User: The target is the CobW C-terminal domain of human zinc-regulated GTPase metalloprotein activator 1B.

Target sequence: IVTITFEVPGNAKEEHLNMFIQNLLWEKNVRNKDNHCMEVIRLKGLVSIKDKSQQVIVQGVHELYDLEETPVSWKDDTERTNRLVLLGRNLDKDILKQLFIATV

Starting binder: SGYWKNLSDEEFDELIEIFVNLPQEYYEDFDENGGYRAEYEIMKKYGVDDDDDIVEFFEKFLELWRERLRRRR

Backbone model:
Amino acid sequence: IVTITFEVPGNAKEEHLNMFIQNLLWEKNVRNKDNHCMEVIRLKGLVSIKDKSQQVIVQGVHELYDLEETPVSWKDDTERTNRLVLLGRNLDKDILKQLFIATV
Amino acid sequence: SGYWKNLSDEEFDELIEIFVNLPQEYYEDFDENGGYRAEYEIMKKYGVDDDDDIVEFFEKFLELWRERLRRRR
């Protein structure tokens, strides 16, 4: 079991972000270079969703996840960056980061 | 470990509340060892450290968290 983290600048499109998470947690169809299914046990993130001024917290435990807007706003003069932490098996940081980039 | 297995369901539920409602400093505490640094330290304190403990801990987390979300809706 490993922990991976990555940062991706920009604003995620909400529908694409939900699909990214669902593919990881529900469909279990995201595979590493060895063709092993990536198993996510814990997902945690602080994300910027397009057209939202508030920071959004992503939390996942096994197949269950939740997106919650926080009372904290992104500062207008600061580049927004999304930060994710994944704990699990067979995780490939580069593949997961590229999949997340596709949501931006 | 496995010290987390000695927690009552009520104590475990309080732990879930901490994990779910991390401080507003979440963004600034987020580095390569992460905004999960606080979460990682709590897991270590309660003996959530080997693969079996991690899987079992989060399975119980899931069970209680799902019930909490149901009650709040």

Expert: Every structure here, and every gain, loss or lack of change, is computed rather than measured.

User: What do p.Leu22Ile, p.Gln24Ile and p.Phe30Ser do to the binder?

Expert: Predicted affinity is about unchanged, so the starting design remains the incumbent. In the binder's loop, Ile24 trades target Val72 for Lys44, Gly45, Leu46 and Arg83. Ser30 gives up aromatic packing against target Arg83 and Val85 but hydrogen-bonds to Thr3's backbone. Gains and losses may cancel.

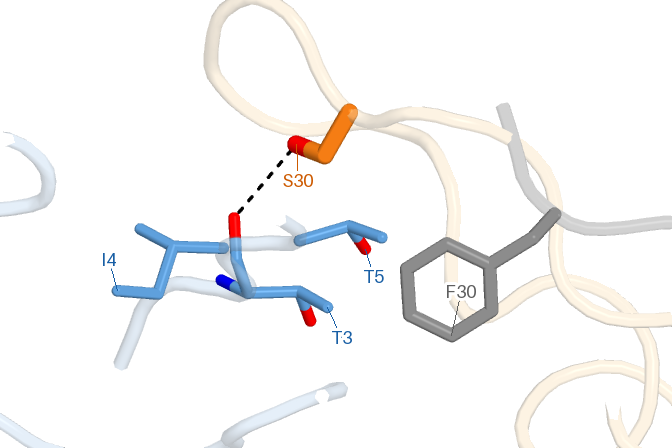
Close-up of p.Phe30Ser, old binder overlaid on the new pose, with the old side chain gray, the new orange, and target Thr3, Ile4 and Thr5 blue. Here and below, any dashes link polar atoms that lie close in one sampled model; the description keeps to bonds found in a majority of the models.

User: What about p.Val20Leu with p.Leu62Lys?

Expert: This step is predicted to improve binding and becomes the incumbent. Binder residue 20 keeps its backbone hydrogen bond to target Gln59. In helix 3, Lys62 still touches target Leu64, leaves His62, and adds Val61 and a salt bridge to Glu63. Neither mutation can be credited alone.

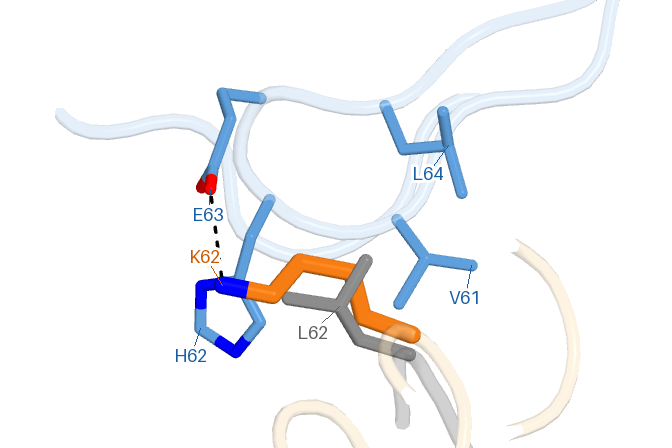
The p.Leu62Lys site beside target Val61, His62, Glu63 and Leu64.

User: And p.Glu28Asp, p.Asp31Glu and p.Tyr36Phe?

Expert: The modelled interface holds level, and the incumbent stays. In the loop, Asp28 adds a salt bridge to target Arg83, Phe36 adds target Arg42 and Leu86, and Glu31 has no stable partner. The extra contacts bring no evident benefit.

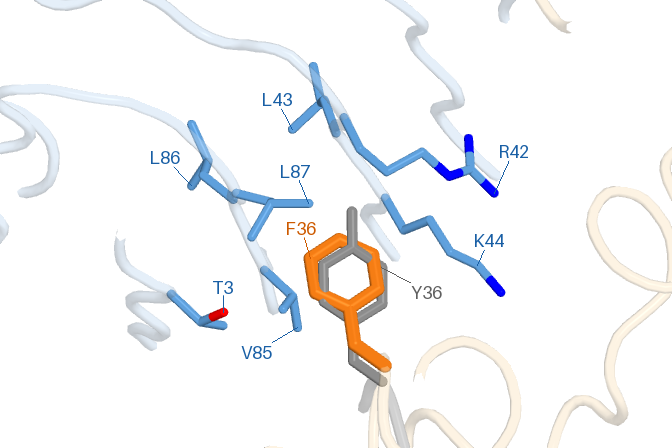
The p.Tyr36Phe site with target Thr3, Arg42, Val85 and Leu87.

User: How do p.Val55Glu and p.Lys62Trp fare?

Expert: Predicted binding is similar, so neither is kept. Binder Glu55 pairs with target Arg89 but approaches a like charge. Trp62 replaces the salt bridge to target Glu63 with a hydrogen bond and reaches His62, possibly an even exchange.

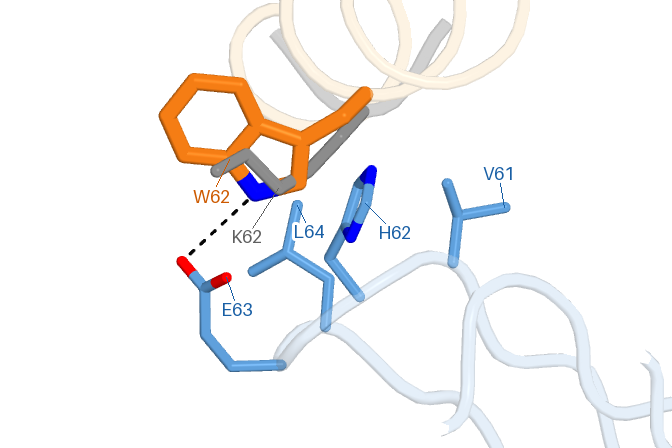
Target Val61 through Leu64 around p.Lys62Trp.

User: What follows from p.Gln24Tyr and p.Phe58Ile?

Expert: Predicted affinity decreases sharply, and the incumbent stands. Phe58 in helix 3 lies against target Ile41, Arg42 and Val61, whereas isoleucine reaches only Ile41. Binder Tyr24 shifts from target Val72 to Ile57 and Thr70. Losing the broad ring plausibly leaves a gap, though either mutation could be responsible.

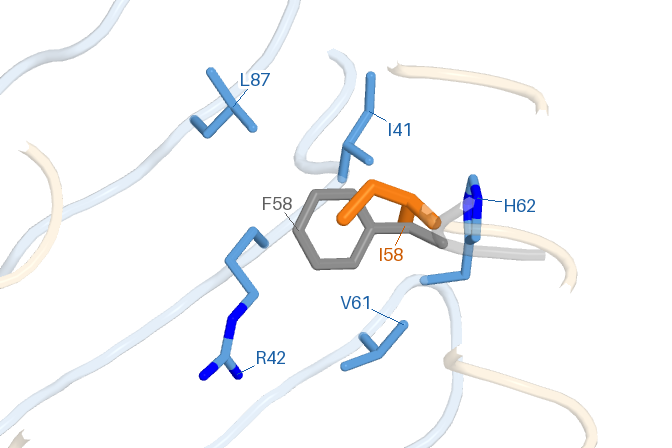
The p.Phe58Ile site with target Ile41, Arg42 and Val61.

User: What about p.Tyr36Trp and p.Glu39Gln?

Expert: They are predicted to weaken binding greatly and are dropped. Binder residue 36 leaves target Thr3, Lys44, Val85 and Leu87, while neutral Gln39 in helix 2 loses the salt bridges to target Arg42 and Lys44. The binder sits differently, with both new residues against target His62. Added bulk, lost charge or both may be the cause.

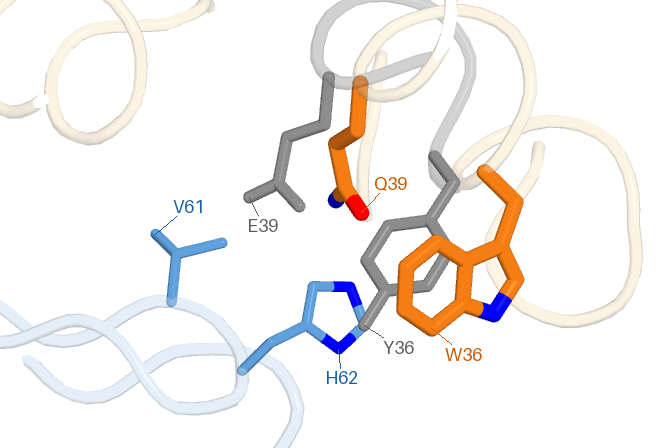
Mutations p.Tyr36Trp and p.Glu39Gln near target Val61 and His62, old binder overlaid on the new pose.

User: And p.Phe30Tyr, p.Glu32Lys and p.Tyr36Ile?

Expert: By the model, this variant is about as likely to bind, so the incumbent remains. The smaller Ile36 retains target Lys44 and Val85, Tyr30 holds target Arg83, and Lys32 finds no lasting partner. New loop hydrogen bonds to target Gly45 and Thr5 may offset the lost packing.

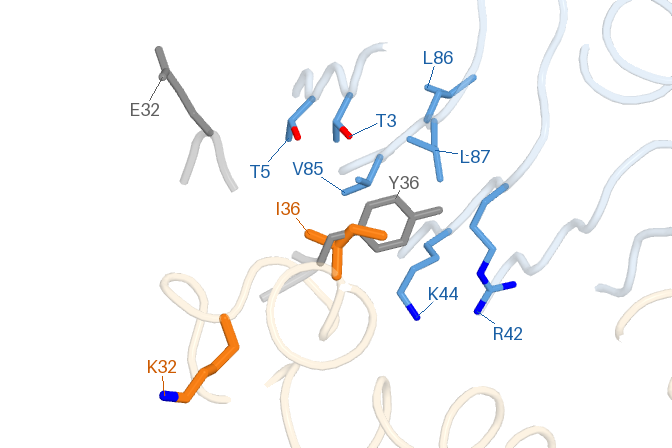
Mutations p.Tyr36Ile and p.Glu32Lys with target Thr3, Thr5, Lys44 and Val85.

User: What do p.Leu20Asn, p.Leu22Gln and p.Gln24Val do?

Expert: They leave predicted affinity much the same and are not carried forward. Asn20 hydrogen-bonds to target Arg42, Gln22's backbone bonds to target Lys44, and Val24 moves onto target Lys44 and Leu46. Binder Tyr27 loses that same patch, perhaps cancelling the gain.

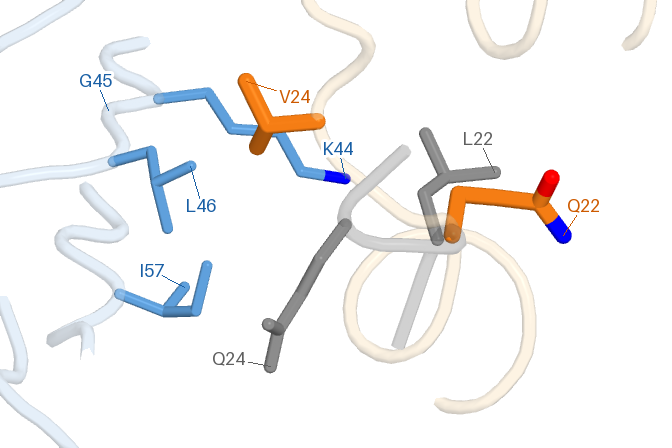
Mutations p.Gln24Val and p.Leu22Gln near target Lys44 and Leu46, old binder overlaid on the new pose.

User: How about p.Gln24Ile, p.Phe30Tyr and p.Lys62Glu?

Expert: No clear change in binding is predicted, and the incumbent stays. Ile24 meets target Thr70, and Tyr30 exchanges target Val85 for Glu7. Glu62 faces a like charge in target Glu63 but bonds to its backbone, which may soften the loss of the salt bridge.

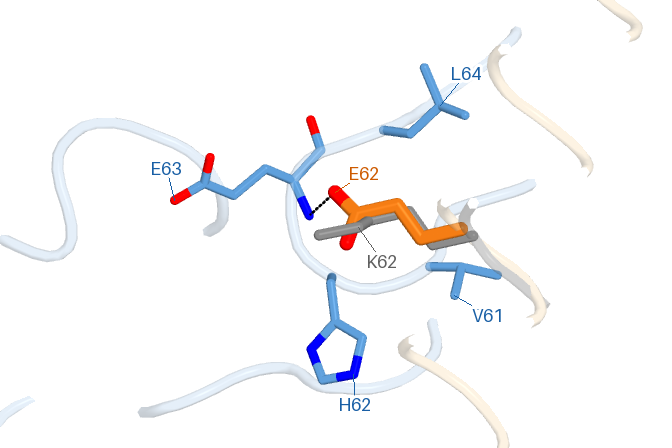
The p.Lys62Glu site beside target Glu63 and Leu64.

User: What happens with p.Gln24Ile, p.Asn33Tyr and p.Tyr36Phe?

Expert: The modelled interface improves, giving a new incumbent. Ile24 moves from target Val72 to Gly45 and Leu46. Binder residue 33, previously unengaged, makes a backbone hydrogen bond to target Thr3. Phe36 trades target Lys44 for Arg42 and Leu86. Nonpolar side chains may seat the loop better on these strands, but Ile24 and Phe36 also appear in neutral steps, and Tyr33 is not tested alone.

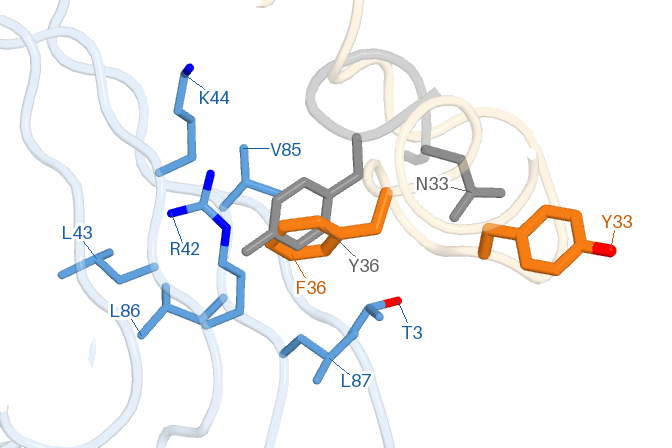
Mutations p.Tyr36Phe and p.Asn33Tyr with target Thr3, Arg42 and Val85 through Leu87.

User: And p.Glu17Asp, p.Phe19Met and p.Ala38Ile?

Expert: Predicted affinity hardly moves, so the incumbent holds. Binder positions 17 and 38 have no consistent target contact before or after. In helix 1, Met19 loses a backbone bond to target Lys44 and only grazes Arg42 and Gln59. Wider contact by binder Ile24 may compensate.

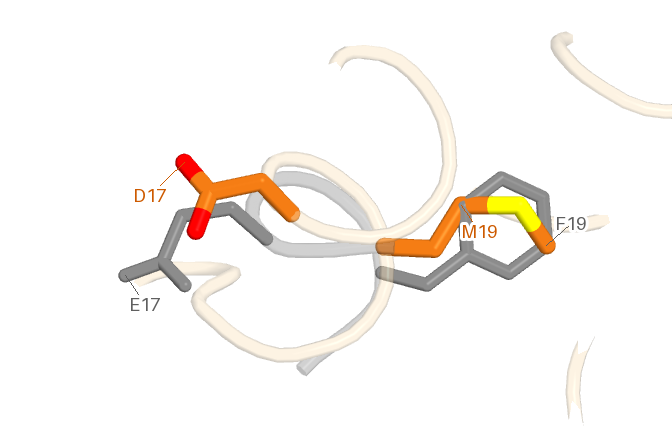
Mutations p.Phe19Met and p.Glu17Asp, with no target residue near enough to draw.

User: What about p.Leu22Ile, p.Glu41Asp and p.Leu64Ala?

Expert: The step is neutral in the model and is set aside. Ile22 preserves the backbone bond to target Lys44, and binder positions 41 and 64 stay off the interface, which probably explains the tolerance.

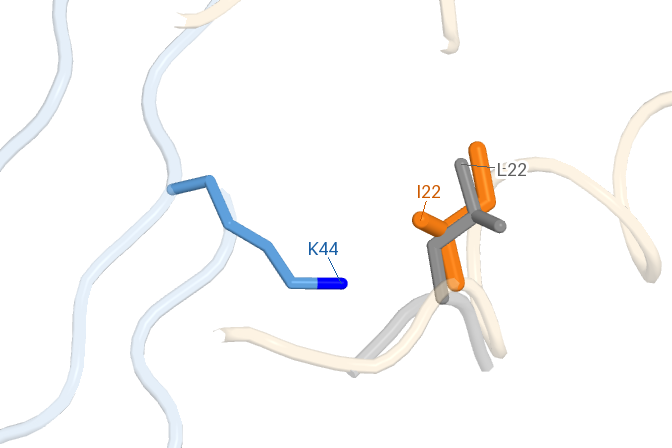
Target Lys44 beside p.Leu22Ile.

User: How do p.Ile16Val, p.Leu22Ile and p.Lys62Ala fare?

Expert: Binding is predicted to stay comparable, and none is adopted. Binder residue 16 remains unengaged, and Ile22 keeps its bond to target Lys44. Ala62 loses the salt bridge to target Glu63 and merely brushes Leu64, suggesting that this charge pair is dispensable.

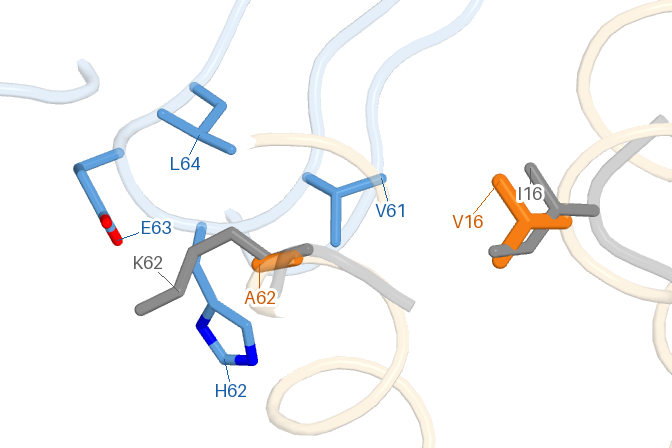
Mutations p.Lys62Ala and p.Ile16Val, with target Val61 through Leu64.

User: What do p.Leu20Glu, p.Glu25Asp and p.Phe36Trp do?

Expert: They are predicted to impair binding, so the incumbent stays. Glu20 loses packing against target Gln59 and the backbone bond to Lys44, while binder residue 25 remains uninvolved. Trp36 hydrogen-bonds to target Thr3 but loses Arg42 and Leu86. Both steps with Trp36 fare worse, suggesting an oversized ring, although neither isolates it.

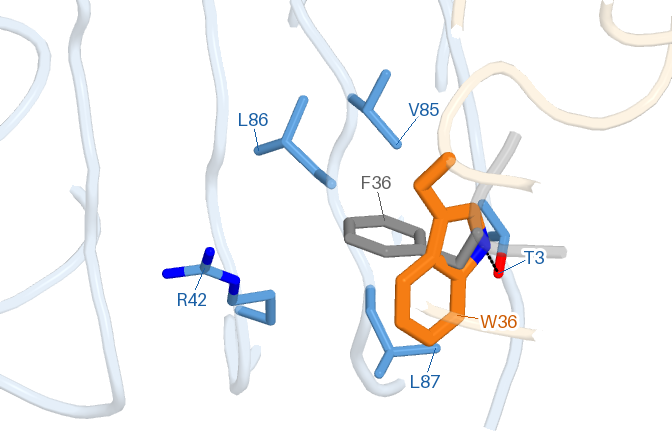
The p.Phe36Trp site with target Thr3, Arg42 and Val85 through Leu87.

User: And p.Glu17Asp, p.Leu22Ile and p.Ala38Ile?

Expert: Predicted affinity increases slightly, making this the incumbent. Ile22 keeps leucine's backbone bond to target Lys44, and binder positions 17 and 38 still lack stable target partners. The contacts do not explain this small gain.

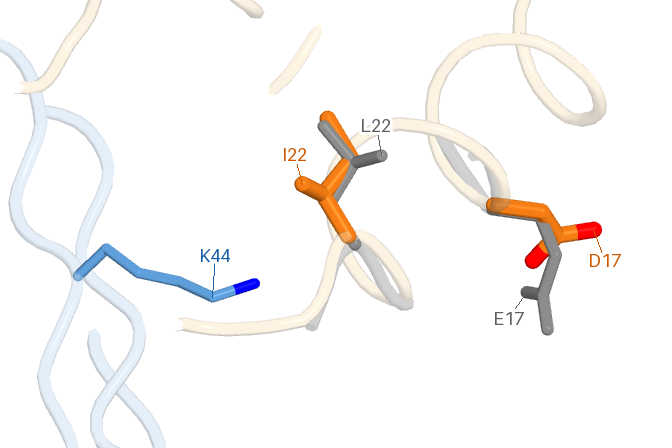
Mutations p.Leu22Ile and p.Glu17Asp, with target Lys44.

User: Which design is best overall, and what does this target want?

Expert: The best is this incumbent: SGYWKNLSDEEFDELIDIFLNIPIEYYEDFDEYGGFRIEYEIMKKYGVDDDDDIVEFFEKFKELWRERLRRRR

It carries p.Glu17Asp, p.Val20Leu, p.Leu22Ile, p.Gln24Ile, p.Asn33Tyr, p.Tyr36Phe, p.Ala38Ile and p.Leu62Lys, and is predicted to bind far better than the start.

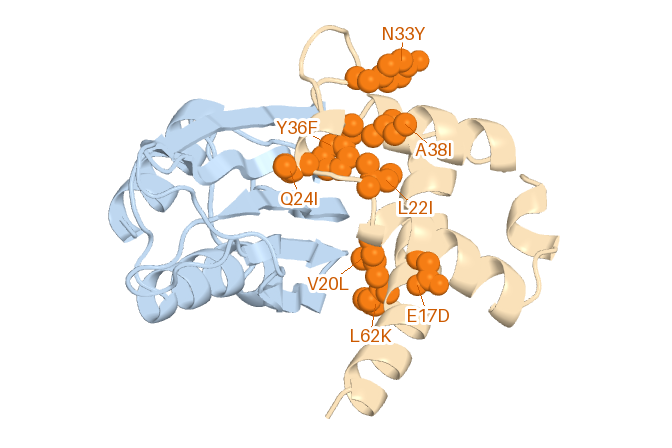
The final complex, target pale blue and binder pale orange, with side chains that differ from the start as orange spheres.

The predictions favor nonpolar side chains against the target's strands: binder Phe36 on target Val85 through Leu87, Ile24 on target Gly45 and Leu46, and Phe58 on target Ile41, Arg42 and Val61. Backbone hydrogen bonds tie binder residues 19, 20 and 22 to target Lys44, and 33 and 34 to target Thr3.

Binder Trp65 covers target Gln59 through Val61 and Leu64 through Asp66, though no mutation tests it. Complementary charges pair binder Glu39 with target Arg42 and binder Lys62 with target Glu63, but position 62 tolerates very different side chains.

The predictions also favor avoiding tryptophan at binder position 36, a smaller side chain at 58 and loss of the acid at 39, with the caution that each is seen only alongside other mutations.